# Tuning a minibinder against ribosomal protein uL18

The target is uL18, a protein of the large ribosomal subunit, here from Ignavibacteria. Its binding site spans beta strands and neighbouring loops, with a mixture of aromatic, aliphatic and polar side chains.

Target sequence: MIKREKNVRLRSKIKIRKKISGVSNKPRMTVYRSLNNVYAQLIDDLKGNTLASASSLSKELKEELLKSKGKISKSKLVGILLAKKALQKNISEVVFDRNGYRYHGRIKAIADGAREGGLKF

The starting design is a helical minibinder of 75 residues: GMSMPEKRREFARLERQAQALVRAARERGVSRAMRREAKRLVYRLADVLDQSASRELNQKIIAVMRELERVQHAQ

Modelled complex:
């Protein structure tokens, strides 16, 4: 029994019509969520570069994460950190890509933190 | 910070360790020591991720980190 064998031709003949794409002056802010961590990145899809990255494992957040309670608060800190790194590179506008996640909980918290930190989207 | 070749070498080293850990966990089940090692590797990979500017490398790093979290939090 091979899971990769099923009819998961998800990308096969159905072109992803509405790909969210970013460029260097308006990069794509994308998010990933795991069981205990969240990751957020600013991506220049033209050059294939990650312009900024932040996560619930980033060293910059070590002390703040120890003081925070719960995954929502920690996710907001990640969004704020990402915004700080973006502004240091003179990036203030992004295109938000929720990466298929619902706009809720930790994903919403990352976005809220990024906006609070100064990103527009 | 690390040069791009250094980042790729560090990732290759950590990926090899992660693959061995995942294989061991699959064969013997997850022990407490394996959970601790998975956590250590996740933090080391996070350091590489925070320094990397390559979208392709970062996608690989995140994929390995997610695999390790499954070991870290296995029942």
């Amino acid at each position: 029994m091979i899971k990769r064998e099923k009819n998961v031709r998800l990308r096969s003949k159905i072109k992803i019509r509405k790909k969210i794409s970013g460029v260097s002056n308006k990069p794509r802010m994308t998010v990933y969520r795991s069981l205990n961590n969240v990751y957020a990145q600013l991506i220049d899809d033209l050059k294939g570069n990650t312009l900024a990255s932040a996560s619930s494992l980033s060293k910059e957040l070590k002390e703040e994460l120890l003081k925070s309670k719960g995954k929502i608060s920690k996710s907001k800190l990640v969004g704020i950190l990402l915004a700080k790194k973006a502004l240091q590179k003179n990036i203030s506008e992004v295109v938000f890509d929720r990466n298929g996640y619902r706009y809720h909980g930790r994903i919403k918290a990352i976005a809220d933190g990024a906006r609070e930190g100064g990103l527009k989207f | 910070g690390m040069s791009m070749p250094e980042k790729r070498r560090e990732f290759a080293r950590l990926e090899r360790q992660a693959q061995a850990l995942v294989r061991a966990a699959r064969e013997r089940g997850v022990s407490r020591a394996m959970r601790r090692e998975a956590k250590r590797l996740v933090y080391r990979l996070a350091d590489v991720l925070d320094q990397s500017a390559s979208r392709e490398l970062n996608q690989k790093i995140i994929a390995v980190m997610r695999e390790l979290e499954r070991v870290q939090h296995a029942q």

All structures and binding effects described here come from computational prediction, not laboratory measurement. Each step mutates the working design, meaning the best binder so far.

## Step 1

If the binder has glutamine in place of Leu49, is the complex expected to be more or less stable?

Prediction: Much less stable. Leu49, on the binder's second helix, rests against target Tyr39. Glutamine only grazes target Tyr39, Gln41 and Ser53, and binder Asp50 loses its hydrogen bond to target Ser58. A polar amide seems a poor substitute for a hydrophobic group beside this ring.

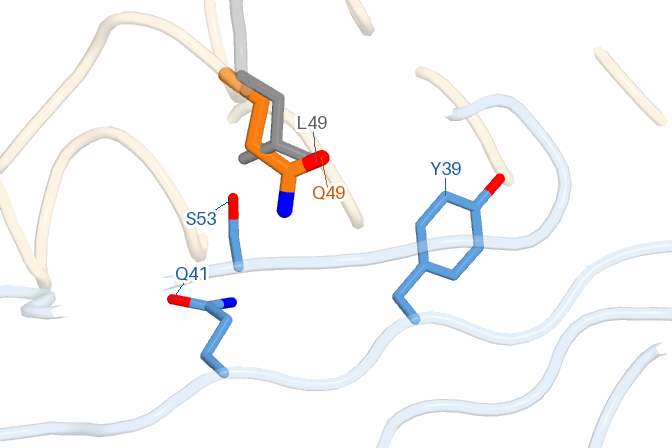
Glutamine in place of Leu49, with the old side chain gray, the new one orange and target Tyr39, Gln41 and Ser53 blue. These views use one predicted model apiece and draw its polar contacts as dashes; some don't hold up in repeat predictions, and the text doesn't count them.

## Step 2

Does the variant with leucine in place of Asn58 and arginine in place of Met65 lose predicted affinity?

Prediction: Yes, a great deal. On the working design's third helix, Asn58 hydrogen-bonds to target Thr50 and Met65 lies against target Tyr39. The variant cannot be placed reliably on the target. Removing a polar partner or bringing charge to a packing position could each be responsible.

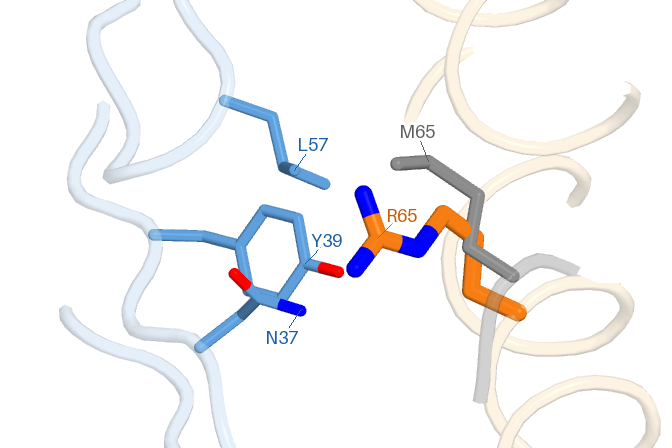
Arginine in place of Met65, overlaid on the earlier pose beside target Asn37, Tyr39 and Leu57.

## Step 3

How would you characterise modelled binding with glutamine in place of Ala53 and leucine in place of Glu69?

Prediction: Severely impaired. Binder Ala53, in a loop, shares a backbone hydrogen bond with target Thr50, while Glu69 on the third helix hydrogen-bonds to target Ser34, Asn37 and Tyr39. Leucine's side chain cannot make such bonds, a plausible cause, but no dependable pose emerges and the glutamine may contribute too.

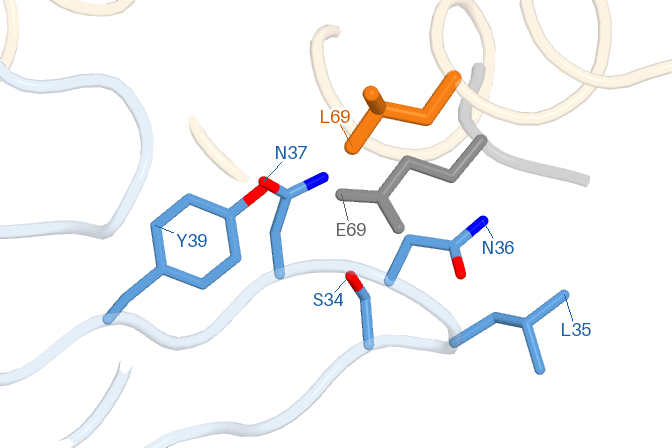
Leucine in place of Glu69, with target Ser34, Leu35, Asn36, Asn37 and Tyr39.

## Step 4

With glutamate in place of Asp50 and valine in place of Arg66, is the variant expected to bind less well than the working design?

Prediction: No, about as well. On the second helix, glutamate keeps the hydrogen bond to target Ser58 and adds a salt bridge to target Lys85, but remains near the target's negative Glu60. On the third, valine trades a hydrogen bond to the target's Arg33 backbone for contact with its Tyr32. Binder His73 also loses its bond to target Asn36. Gains and losses may cancel, and neither mutation is kept.

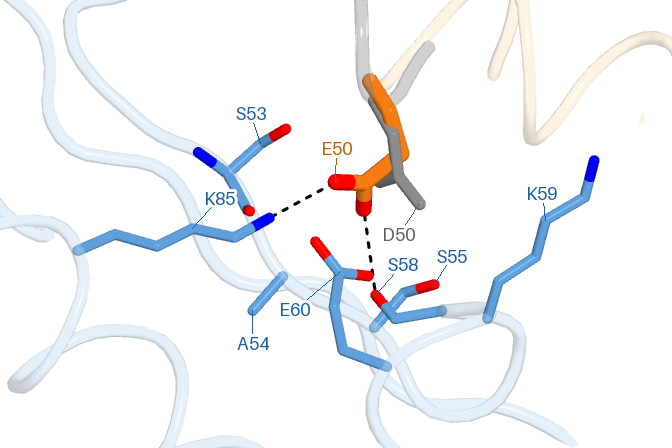
Glutamate in place of Asp50, with target residues including Ser58, Glu60 and Lys85.

## Step 5

With serine in place of Asp47 and lysine in place of Leu49, is the modelled complex more or less stable?

Prediction: Far less stable. These second-helix mutations remove the acid that pairs with target Lys59 and the leucine that meets target Tyr39. The variant's placement is uncertain. Losing leucine could be enough, judging from step 1, though serine is not tested separately.

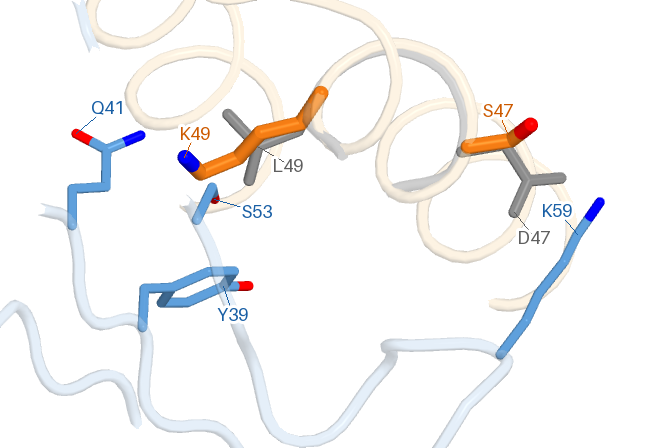
Lysine in place of Leu49 and serine in place of Asp47, overlaid on the earlier pose with target Tyr39, Gln41, Ser53 and Lys59.

## Step 6

Does the binder lose computed affinity with alanine in place of Ile62?

Prediction: No, it gains substantially. Ile62, on the binder's third helix, presses against target Tyr32, whereas alanine only brushes target Tyr32, Arg33 and Ser34. The binder shifts. Its Leu49 and Ser52 gain backbone hydrogen bonds with target Gln41, and its Asp50 meets target Ser53.

In exchange, binder Ala46 loses its packing against target Leu57, Asp47 its salt bridge to target Lys59, and Asp50 its hydrogen bond to target Ser58. The bulky isoleucine probably obstructs a better overall fit. The Ala62 variant becomes the working design.

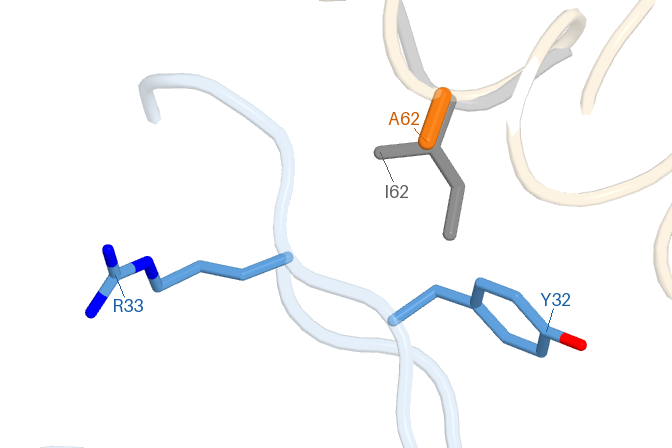
Alanine in place of Ile62, with the old binder overlaid on the new pose beside target Tyr32 and Arg33.

## Step 7

What is the predicted binding outcome of lysine in place of Arg23 and glycine in place of Ala53?

Prediction: Impaired binding. Position 23, on the binder's first helix, has no steady target contact with either residue. Binder Ala53 now nestles against target Ile43, Gly48 and Asn49, while glycine only skims that area. The lost methyl group and a looser loop are the likelier causes, even though binder Asp50 gains a backbone hydrogen bond with target Thr50.

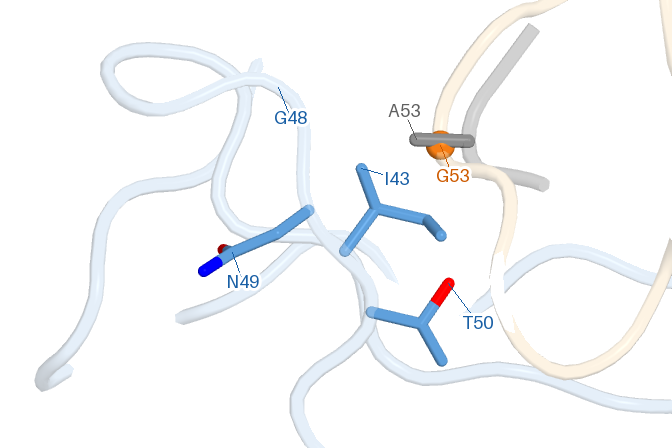
Glycine in place of Ala53, with target Ile43, Gly48, Asn49 and Thr50.

## Step 8

With arginine in place of Gln59 and tyrosine in place of His73, is modelled binding weaker than the working design's?

Prediction: No, it is about the same. Both mutations give up hydrogen bonds from the third helix, Gln59's to target Asn99 and His73's to target Asn36. Arginine lightly touches target Tyr32, and tyrosine lies against target Asn36. Neither bond appears essential, and the working design stands.

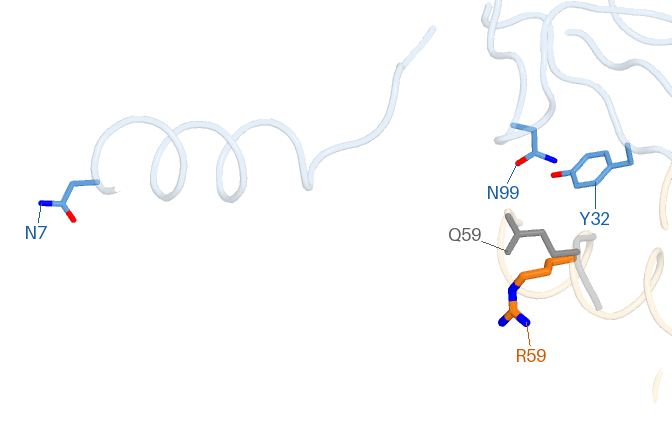
Arginine in place of Gln59, with target Asn7, Tyr32 and Asn99.

## Step 9

If the binder takes tyrosine in place of Arg26 and phenylalanine in place of Leu49, is the computed complex more or less stable?

Prediction: Less stable. Position 26, on the first helix, makes no lasting target contact either way. Phenylalanine keeps leucine's contact with target Tyr39 but leans on the target's Gln41 instead of its Tyr32. Binder Arg55 gains a salt bridge to target Asp45, yet binder Ala53 loses its packing against target Ile43, and Arg66 its bond to target Arg33. The larger ring may unsettle the fit.

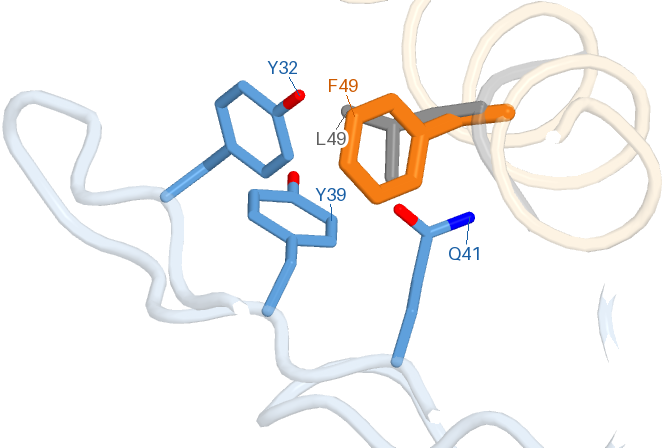
Phenylalanine in place of Leu49, with target Tyr32, Tyr39 and Gln41.

## Step 10

Does the variant with lysine in place of Ala46 and glutamate in place of Asp50 lose predicted affinity?

Prediction: No, it gains affinity. On the second helix, alanine scarcely reaches target Tyr39 and Leu57, while lysine packs against both, presumably through its long hydrocarbon stem. Glutamate keeps the contact with target Ser53 and adds a backbone hydrogen bond with target Thr50. Binder Gln59 also settles against target Tyr32. Either mutation could supply the gain, and both enter the working design.

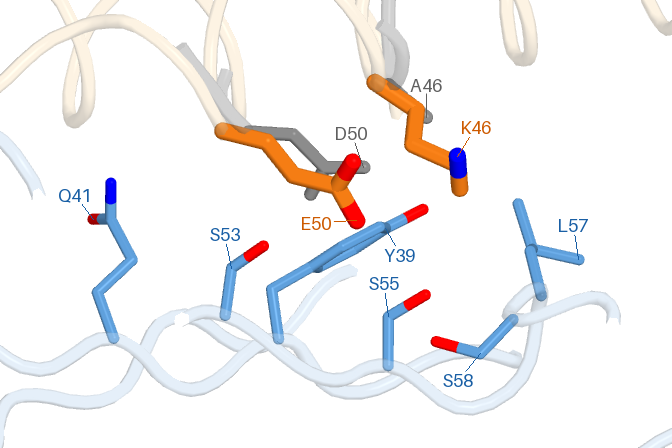
Lysine in place of Ala46 and glutamate in place of Asp50, with target residues including Tyr39, Ser53 and Leu57.

## Step 11

How would you describe expected binding with aspartate in place of Glu69?

Prediction: Essentially unchanged. The shorter acid still hydrogen-bonds to target Ser34 and the backbone of target Leu35 and Asn36, though no longer to target Asn37. Packing elsewhere is reshuffled, with binder Leu49 moving from target Tyr39 to Gln41. Either carboxylate seems to suit this target loop, and Glu69 stays.

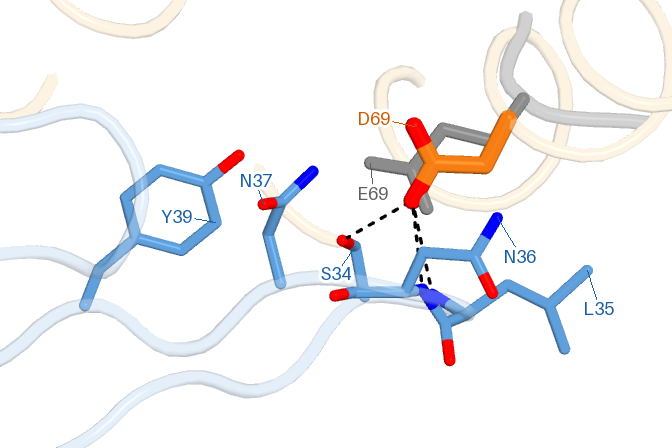
Aspartate in place of Glu69, with target Ser34, Leu35, Asn36, Asn37 and Tyr39.

## Step 12

Is a variant with lysine in place of Arg66 predicted to bind less well than the working design?

Prediction: No, about as well. Arginine hydrogen-bonds to the target's Arg33 backbone and lies along its Ser34 and Leu35. Lysine retains only the Leu35 contact, suggesting that the others add little. Arg66 remains in the binder.

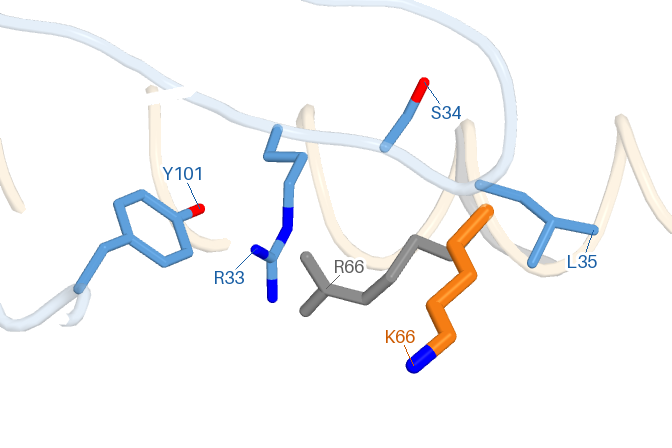
Lysine in place of Arg66, with target Arg33, Ser34, Leu35 and Tyr101.

## Step 13

If lysine in place of Arg66 is joined by phenylalanine in place of His73, is the modelled complex more or less stable?

Prediction: About equally stable. Lysine again touches only target Leu35, and phenylalanine replaces histidine's hydrogen bond to target Asn36 with packing. The end of the third helix apparently tolerates losing both bonds together. Neither mutation is adopted.

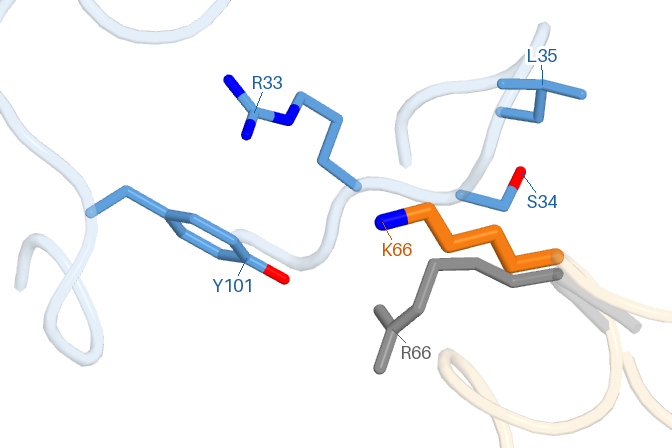
Lysine in place of Arg66 in the double variant, with target Arg33, Ser34, Leu35 and Tyr101.

## Step 14

Does phenylalanine in place of His73, on its own, cost any computed affinity?

Prediction: No, affinity is roughly preserved. The ring again rests on target Asn36 without histidine's hydrogen bond. Together with step 12, this suggests that step 13 combines two neutral mutations rather than opposing ones. The binder keeps His73.

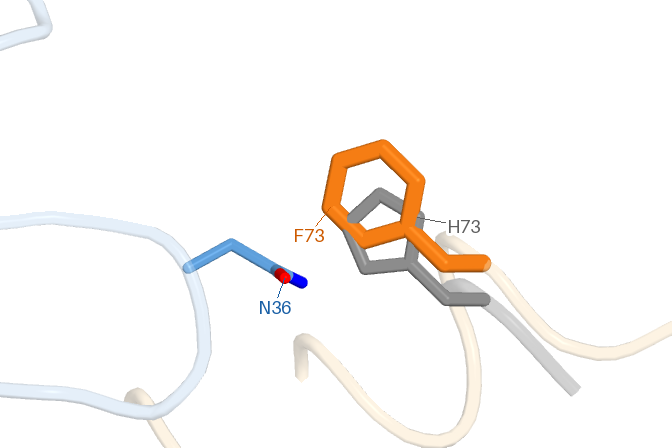
Phenylalanine in place of His73, beside target Asn36.

## Step 15

How would you characterise predicted binding with glycine in place of Ala62?

Prediction: Impaired. Alanine's light contacts with target Tyr32, Arg33 and Ser34 give way to a backbone hydrogen bond with Tyr32, and binder Gln59 stops packing against that tyrosine. Glycine tends to destabilise helices and may leave a gap, either of which could outweigh the new bond. Alanine stays.

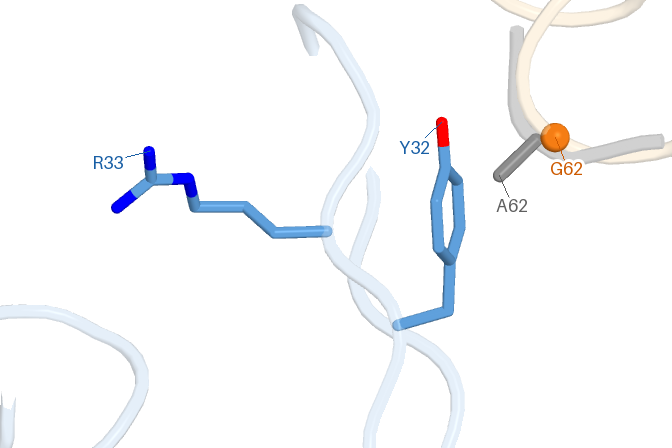
Glycine in place of Ala62, with target Tyr32 and Arg33.

## Step 16

With phenylalanine in place of Tyr43 and threonine in place of Glu50, is the variant expected to bind less well than the working design?

Prediction: Yes, less well. On the second helix, either ring at position 43 meets target Leu57. Threonine still touches target Ser53, but the backbone hydrogen bond switches from target Thr50 to Gln41, and binder Arg55 loses its packing against target Lys19 and Arg28. Branched threonine may suit the helix poorly, though the missing tyrosine hydroxyl could also matter. Both mutations are dropped.

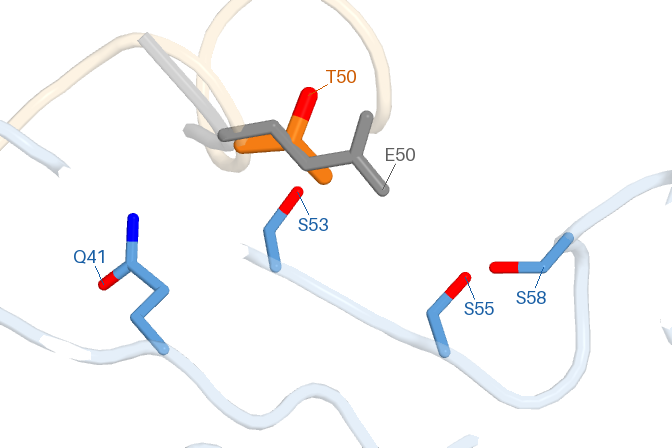
Threonine in place of Glu50, with target Gln41, Ser53, Ser55 and Ser58.

## The resulting design

The best design has alanine in place of Ile62, lysine in place of Ala46 and glutamate in place of Asp50. It is predicted to bind far better than the start, with a confidently modelled interface.

Final sequence: GMSMPEKRREFARLERQAQALVRAARERGVSRAMRREAKRLVYRLKDVLEQSASRELNQKIAAVMRELERVQHAQ

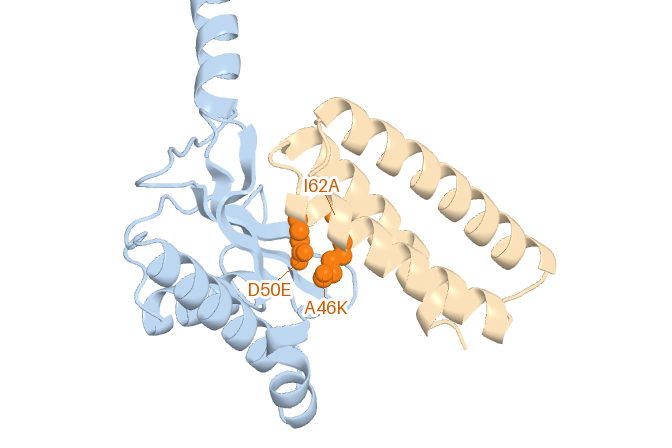
The whole final complex, with the target pale blue, the binder pale orange and the side chains that differ from the start as orange spheres.

## What this target wants from a binder

The predictions favor a small side chain at binder position 62, facing target Tyr32: alanine outperforms both isoleucine and glycine. They also favor leucine at 49, against target Tyr32 and Tyr39. Binder Tyr43, Lys46 and Met65 extend the packing across target Leu57 and Tyr39, and the long side chains of binder Lys46 and Glu50 are favored as a pair.

At binder position 69, either acid serves to hydrogen-bond with the target loop around Ser34, while alanine at 53 appears to suit the patch around target Ile43. Binder positions 59, 66 and 73 accept the replacements tried with little predicted change.

The predictions argue against glutamine at 49 and against bulk or glycine at 62. Evidence from paired mutations, which is less certain, also discourages lysine or phenylalanine at 49, threonine at 50, glycine or glutamine at 53, arginine at 65, and leucine at 58 or 69.